Designing a nanobody against the Polynucleobacter major membrane immunogen

How can one small binder satisfy a surface where exposed hydrophobic side chains lie among acids, amides and bare backbone? Covering the oily parts is generally favorable, but each polar group buried along with them needs a partner to replace water. This is the problem posed by the major membrane immunogen of Polynucleobacter, a membrane-anchored lipoprotein.

Target sequence: MNKYTILIMLFSTCLIAACSKSDNTKLSAEKSLELSKKCSDQSIIAFKQLGFKVGTTDFYENHYNNKLNKCFILIQSPIATASANKQLIDAFELKSYAYWEVRFDNKKLENAFQVCEITIPNEPKKLCKSADDFDKFVSAYMNE

Starting nanobody: EVQLVESGGGLVQAGGSLRLSCVASGITIEGKFMAWYRQPPGNERDWVATIGSKSTRYADSVKGRFTVSRDNAKNTLYLQMNSLEPEDTATYYCWDMSYLIWGQGTLVTVSS

The predicted pose of the binder on its target:
């Protein structure tokens, strides 16, 4: 009976180390997938609540940012008539992190007026300098 | 200077295929929302497809027949058009919303 106890201890020690590493990796992957699914579900709710319409040229992508533990929705609303915009928003709190907009003058793209703002909650608002600055900023949130 | 240059259009018989290219310069298209539009003769521009950083979306009229993709190393956007129909006849434009620019377009004519 005691040789099985020693074998179990050695087996348990090796299995605990391997299982702990494998279990932590599997649990982290499973948790990450679960959070991504919750983020996806919430993102379509946020999209509609913000007044955007599924099945139109309005477009979004979502991402659960593991470092910030936040679900982000990046919304693009290309224009048919008057304006186009991009917004980075916390999908649960509906708080804006960045906002970019162009407004057409008489439906002419060459005379467009641009707004670019970084609006991280609890930080001073900043103006971004270009569409490239906006894209770089949001990439950090959408790829972590 | 930011430019988008479309190519690959031409005359094709119904049921045929074409691959359109849009070469970007002055911007990097990796990870950006880019789109294809088309303008049928005598009509307004219609949305065709959008590519984001990790997803794509298509107008109902082209789903299953058209595929948008990009090659980041070549800074080029593609539209693969299969099972072409005469109703696909249009000038095709790529578009970048961030700079509000269009290419000059490439004409696709699908004959019966």
């Amino acid at each position: 009976m005691n040789k099985y106890t020693i074998l179990i201890m050695l087996f348990s020690t090796c299995l605990i180390a391997a299982c702990s590493k494998s279990d932590n990796t599997k649990l982290s992957a499973e948790k990450s997938l679960e959070l991504s699914k919750k983020c996806s579900d919430q993102s379509i709710i946020a999209f509609k609540q913000l007044g955007f319409k599924v099945g139109t040229t309005d477009f979004y992508e979502n991402h659960y940012n593991n470092k910030l533990n936040k679900c982000f929705i990046l919304i693009q609303s290309p224009i048919a008539t008057a304006s186009a915009n991009k917004q980075l928003i916390d999908a649960f709190e509906l708080k804006s992190y960045a906002y970019w907009e162009v407004r057409f003058d008489n439906k002419k793209l060459e005379n467009a007026f641009q707004v670019c703002e970084i609006t991280i909650p609890n930080e001073p608002k900043k103006l971004c300098k270009s569409a490239d600055d906006f894209d770089k900023f949001v990439s950090a949130y959408m790829n972590e | 200077e930011v430019q988008l240059v479309e190519s690959g259009g031409g005359l094709v018989q119904a049921g045929g295929s074409l691959r359109l290219s849009c070469v970007a310069s002055g911007i990097t298209i990796e990870g950006k929302f880019m789109a294809w539009y088309r303008q049928p003769p005598g009509n307004e521009r219609d949305w065709v497809a959008t590519i984001g950083s990790k997803s794509t979306r298509y107008a109902d009229s082209v789903k299953g027949r058209f595929t948008v993709s990009r090659d980041n190393a070549k800074n080029t956007l593609y539209l693969q058009m299969n099972s072409l129909e005469p109703e696909d006849t249009a000038t095709y434009y790529c578009w970048d919303m961030s700079y509000l620019i269009w290419g000059q377009g490439t004409l696709v004519t699908v004959s019966s």

Every structure here is predicted, and every outcome is a computed ranking of the interface rather than a measurement. Numbering is sequential along each chain and follows no antibody scheme.

At the start, the nanobody's CDR1 and CDR2 meet the target strand bearing Phe59 and Glu61, while CDR3 stretches from target Pro78 to a helix carrying Asp132 and Asp135. Each trial makes swaps in the template, the best nanobody so far, and is compared with it. Swaps carry forward only when they produce a new template.

What does M97S do in CDR3? The design ranks lower. Met97 lies against target Gln76, Pro78, Ala84, Lys86 and their neighbors, and with serine the nanobody cannot be placed reliably. In this template, the long side chain probably helps to seat the loop.

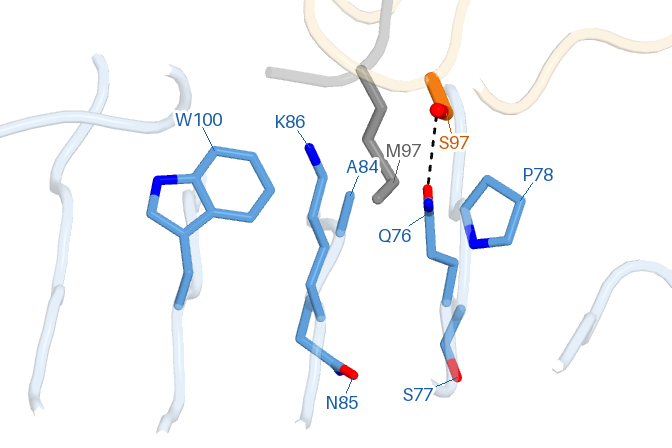
M97S beside target Gln76, Pro78 and Lys86, with the old side chain gray, the new one orange and target residues blue. Here and below, any dashes link polar atoms that lie close in one sampled model; a bond that most other predictions lack is treated as absent in the text.

How does F33S/L100R fare? It ranks far lower. Phe33 in CDR1 covers target Phe59, Glu61, Leu74 and Gln76, while Leu100 in CDR3 meets target Val102, Phe104 and Leu109. The variant's pose is uncertain. Both swaps replace a hydrophobic side chain with a polar one, and either could be responsible.

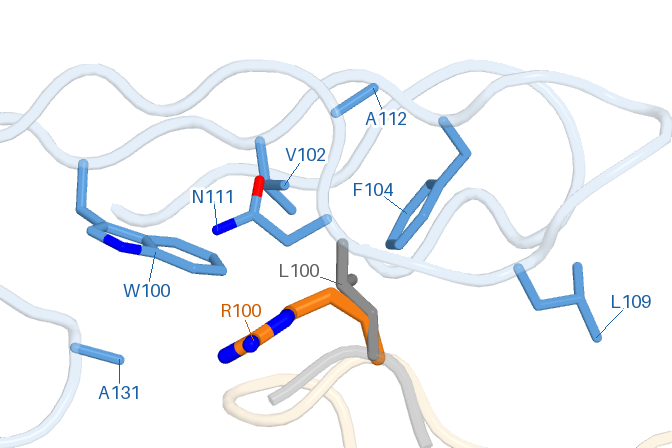
L100R with target Val102, Phe104 and Leu109.

What follows from S53A/R57Q in CDR2? This pair ranks far higher and becomes the template. Ala53 gives up serine's side-chain hydrogen bond to target Glu61 but keeps the backbone one. Gln57 rests on target Phe59 as arginine does, and adds hydrogen bonds to the backbone of target Thr56 and Asp58. Nearby, binder Trp47 gains contact with target Thr56, and binder Lys54 loses its bond to target His63. An amide pairing with exposed backbone is a plausible gain, though the swaps are not tested separately.

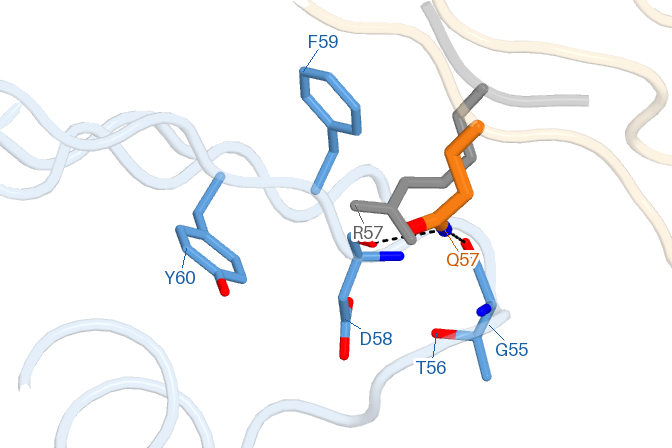
R57Q with target Thr56, Asp58 and Phe59.

Where does G52P/Y99F leave the design? Far lower in the ranking, with no dependable pose. Gly52 in CDR2 only grazes target Phe59 and Glu61, but proline may crowd them or distort the loop. In CDR3, phenylalanine lacks the hydroxyl that lets Tyr99 bond to target Asp132. Either change could matter.

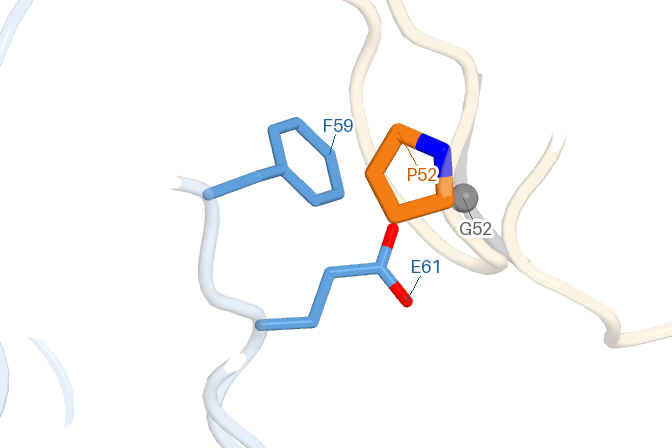
G52P laid onto the template's pose, beside target Phe59 and Glu61.

What is the effect of M97F/L100I in CDR3? The rank is about the same, so the template stays. Phe97 keeps methionine's contacts with target Gln76 and Ala84 but loses the rest. Ile100 holds leucine's hydrophobic patch and also reaches target Trp100. Both swaps may be tolerated, or their effects may cancel.

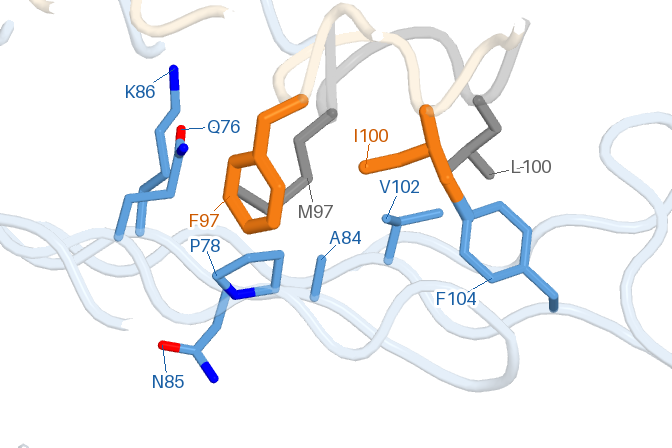
M97F/L100I with target Gln76, Ala84, Val102 and Phe104.

How does the design respond to T50D/S98G? It ranks far lower. Thr50 in CDR2 touches target Phe59, and Ser98 in CDR3 hydrogen-bonds to target Lys86. No trustworthy pose emerges for the variant. Possible costs are a carboxylate buried against an aromatic ring, a missing hydroxyl and a looser loop.

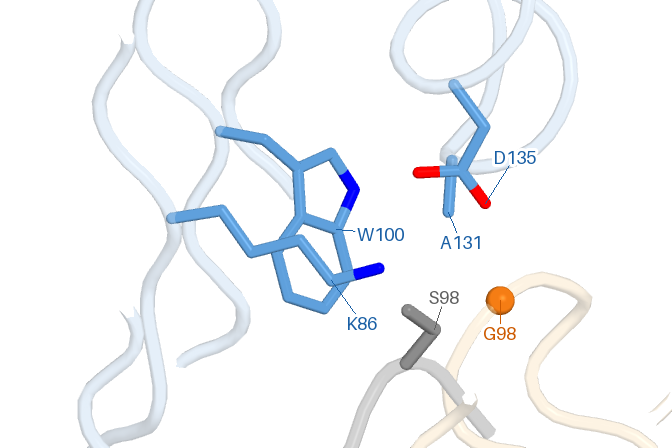
S98G with target Lys86, Trp100 and Asp135.

What happens when I27D/L100D introduces two acids? The result ranks far lower. Ile27 in CDR1 has no consistent partner, whereas Asp27 sits near the like charge of target Asp132. Asp100 still touches target Phe104 but loses leucine's contacts with Val102 and Leu109. Repulsion and a charge on a hydrophobic patch may both contribute.

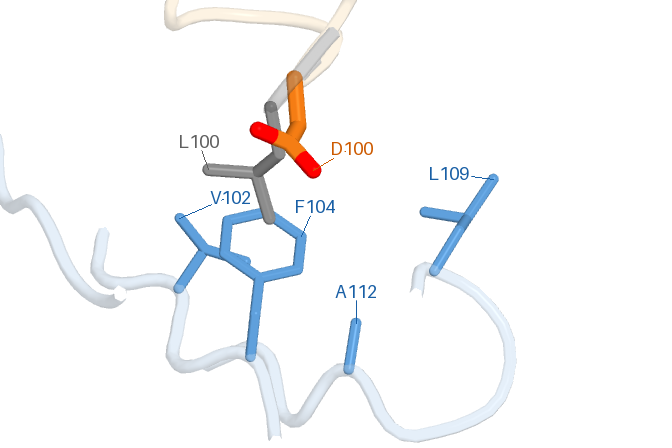
L100D with target Val102, Phe104 and Leu109.

How does Q57R/M97F compare? It ranks far below the template. Arg57 stays on target Phe59 but lacks glutamine's bonds to the target backbone, while Phe97 loses methionine's contacts with target Asn85, Lys86 and Trp100. Since M97F/L100I leaves the rank about level, suspicion falls on Q57R, although it is not isolated.

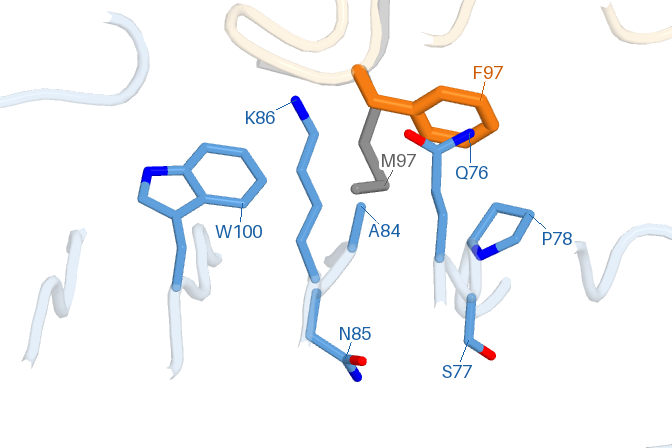
M97F with target Gln76, Pro78 and Ala84.

What comes of F33S/T50L? A far lower rank. Ser33 hydrogen-bonds to target Gln76 but gives up the ring's broad packing, and Leu50 spreads from target Phe59 to Thr57 and Pro78. Other contacts shift too, with binder Gln57 leaving target Phe59. Bulk at position 50 apparently cannot stand in for the ring, and may do harm itself.

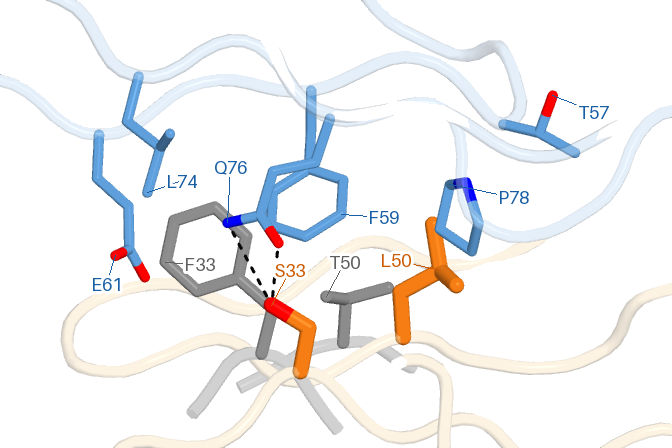
F33S/T50L with target Thr57, Phe59, Gln76 and Pro78.

Where does G52E/S98V land? It ranks far lower, and its placement is unresolved. Glutamate would put an acid where Gly52 brushes target Glu61, and valine cannot reproduce the side-chain hydrogen bond from Ser98 to target Lys86. Crowding, repulsion and the lost bond are all candidate causes.

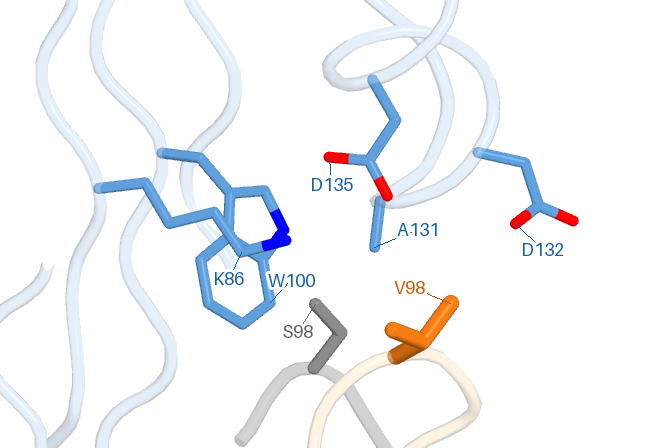
S98V with target Lys86, Asp132 and Asp135.

What do the aromatic rings of Q57Y/M97W bring? The variant ranks far lower. Tyrosine removes the amide that bonds to the backbone of target Thr56 and Asp58, and tryptophan puts a rigid ring where methionine fits among target Gln76, Pro78 and Lys86. Poor fit is plausible, but there is no reliable pose to confirm it.

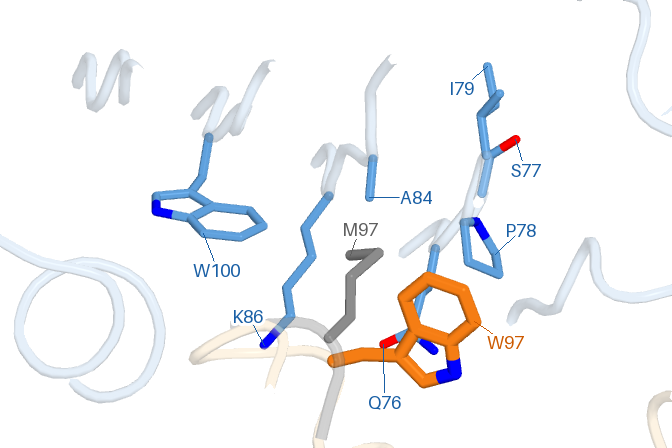
M97W laid onto the template's pose, near target Gln76, Pro78 and Lys86.

How does Y58D/M97S turn out? It ranks higher, and both swaps enter the template. Ser97 trades methionine's packing for a hydrogen bond to target Gln76, and binder Trp95 gains contact with target Ala84. At CDR2 position 58, neither residue steadily touches the target, so contacts do not explain its role. Because M97S alone ranks lower in the starting design, the difference may lie in Y58D or in the earlier CDR2 swaps.

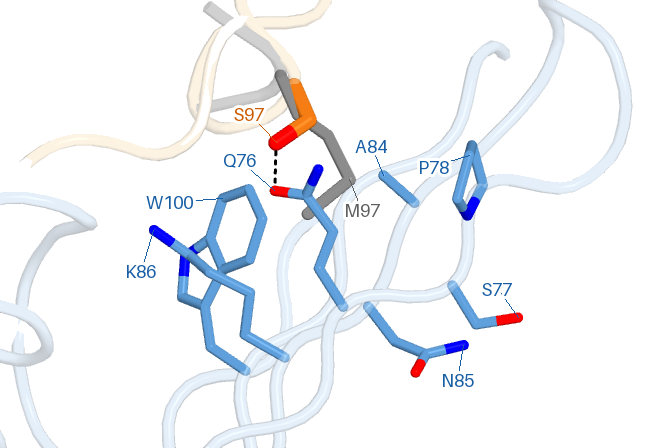
M97S with target Gln76, Pro78 and Ala84.

What does L100N do by itself? The design ranks higher and takes over as the template. Leu100 at this stage lies on target Ser83, Val102 and Phe104. Asn100 instead touches target Ala84 and makes backbone and side-chain hydrogen bonds to target Asn111. Binder Ser98 also gains a backbone bond to target Trp100, and binder Trp95 reaches target Gln76. A small neutral amide seems to repay the lost hydrophobic contact by finding a polar partner without burying a charge.

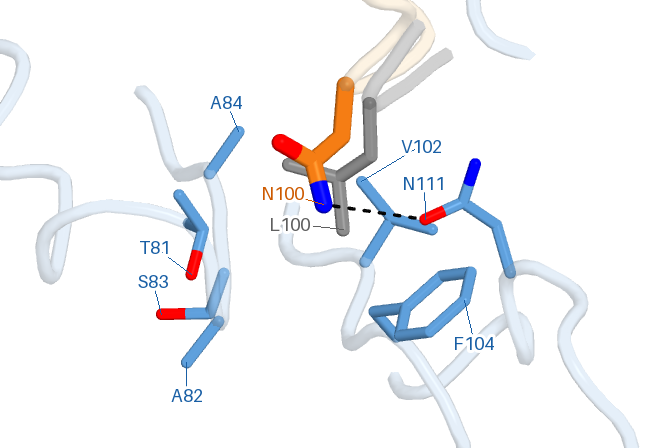
L100N with target Ala84, Phe104 and Asn111.

What about an amide in CDR1, through F33Q? This ranks far lower. Gln33 keeps contact with target Gln76 but loses Phe59, Glu61 and Leu74. Binder Lys54 loses its bond to the backbone of target Asn62, and a new salt bridge from binder Lys32 to target Asp132 does not rescue the design. As a lone swap, it suggests that the flat phenyl ring is an anchor.

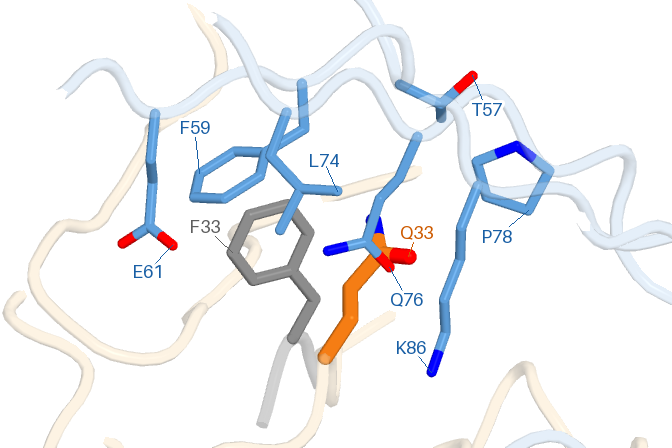
F33Q with target Phe59, Glu61, Leu74 and Gln76.

How does T50L behave alone? It ranks far lower than the template. Leu50 keeps threonine's contact with target Phe59 and adds target Thr57, but binder Tyr37 loses that same Thr57, and binder Gln57 loses its packing and hydrogen bond with target Gly55. The larger side chain appears to gain contact at its neighbors' expense.

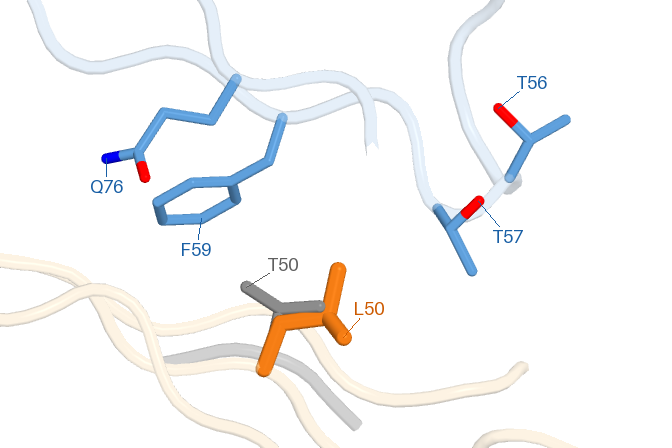
T50L with target Thr56, Thr57 and Phe59.

What results from K54Y/Y99N? The pair ranks lower. In CDR2, Tyr54 preserves lysine's contacts with target Glu61 and Asn62. Asn99, however, has no steady partner, whereas Tyr99 lies on target Ala131 and bonds to Asn111 and Asp132. The contacts point toward Y99N as the cost, without proving it.

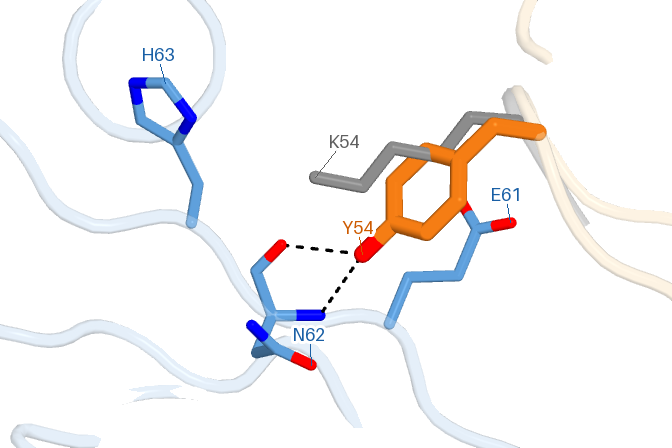
K54Y with target Glu61, Asn62 and His63.

How is F33W/A53P placed? It ranks far lower, with no settled pose. Tryptophan may be too large for the space Phe33 fills by target Phe59 and Leu74. Proline restricts the backbone and has no amide hydrogen, which could disrupt the bond from Ala53 to target Glu61. Their shares cannot be separated.

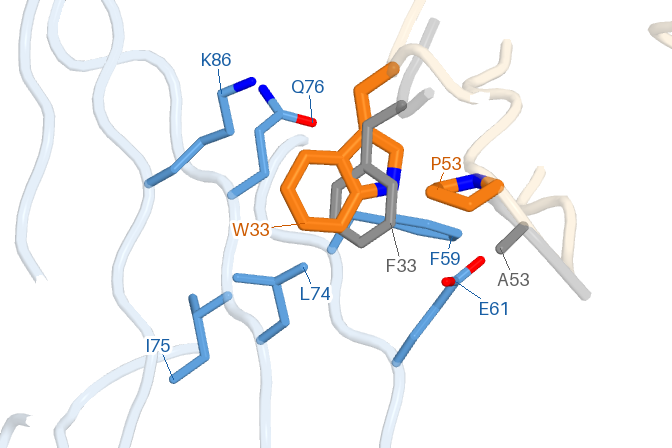
F33W/A53P with target Phe59, Glu61 and Leu74.

What does S98W/N100R do to the design? It ranks far lower. Trp98 leans on target Trp100, Ser130 and Ala131 but forfeits serine's hydrogen bonds to Lys86, Trp100 and Asp135. Arg100 leaves target Asn111 for Thr81, Ala82 and Phe104. The new contacts seem a poor exchange for the polar network of the smaller residues.

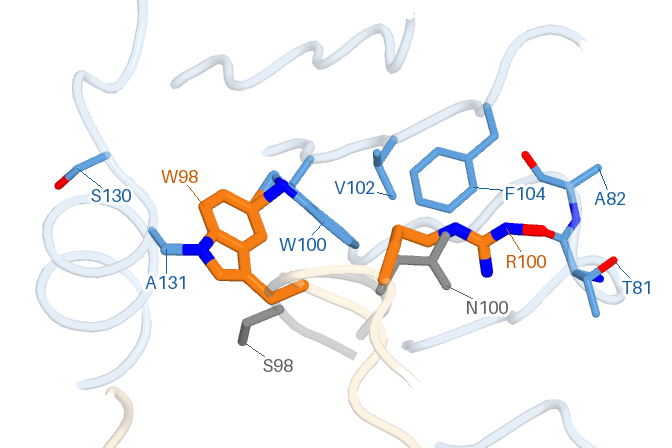
S98W/N100R with target Thr81, Trp100, Phe104 and Ala131.

The best design overall carries S53A/R57Q/Y58D/M97S/L100N. It ranks far higher than the start, and its interface is predicted with confidence.

Final nanobody: EVQLVESGGGLVQAGGSLRLSCVASGITIEGKFMAWYRQPPGNERDWVATIGAKSTQDADSVKGRFTVSRDNAKNTLYLQMNSLEPEDTATYYCWDSSYNIWGQGTLVTVSS

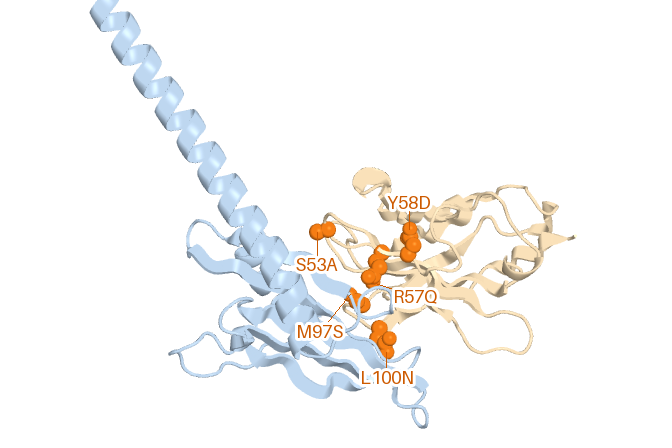
The whole final complex, with the target pale blue, the binder pale orange and side chains that differ from the start as orange spheres.

What, then, does this target want from a binder? Around target Phe59, the predictions favor phenylalanine at binder position 33 and compact residues such as Thr50 and Gly52. They favor a CDR2 whose backbone at positions 53 to 55 bonds to target Glu61, with glutamine at 57 pairing with the target's backbone. Binder Trp47 and Trp95 add packing and Lys32 pairs with target Asp135, though no trial tests these three.

In CDR3, the predictions favor well-placed hydrogen bonds: Ser98 to target Lys86 and Asp135, Tyr99 to target Asp132, and Asn100 to target Asn111. Serine at 97 is favored only in the company of Asp58 and the other CDR2 swaps.

The clearest things to avoid are a polar replacement for the ring at 33 and leucine's extra bulk at 50. On the weaker evidence of paired swaps, the predictions also disfavor proline at 52 or 53, new acids near target Glu61 or Asp132, replacing Ser98 or Tyr99, and a charge of either sign at 100.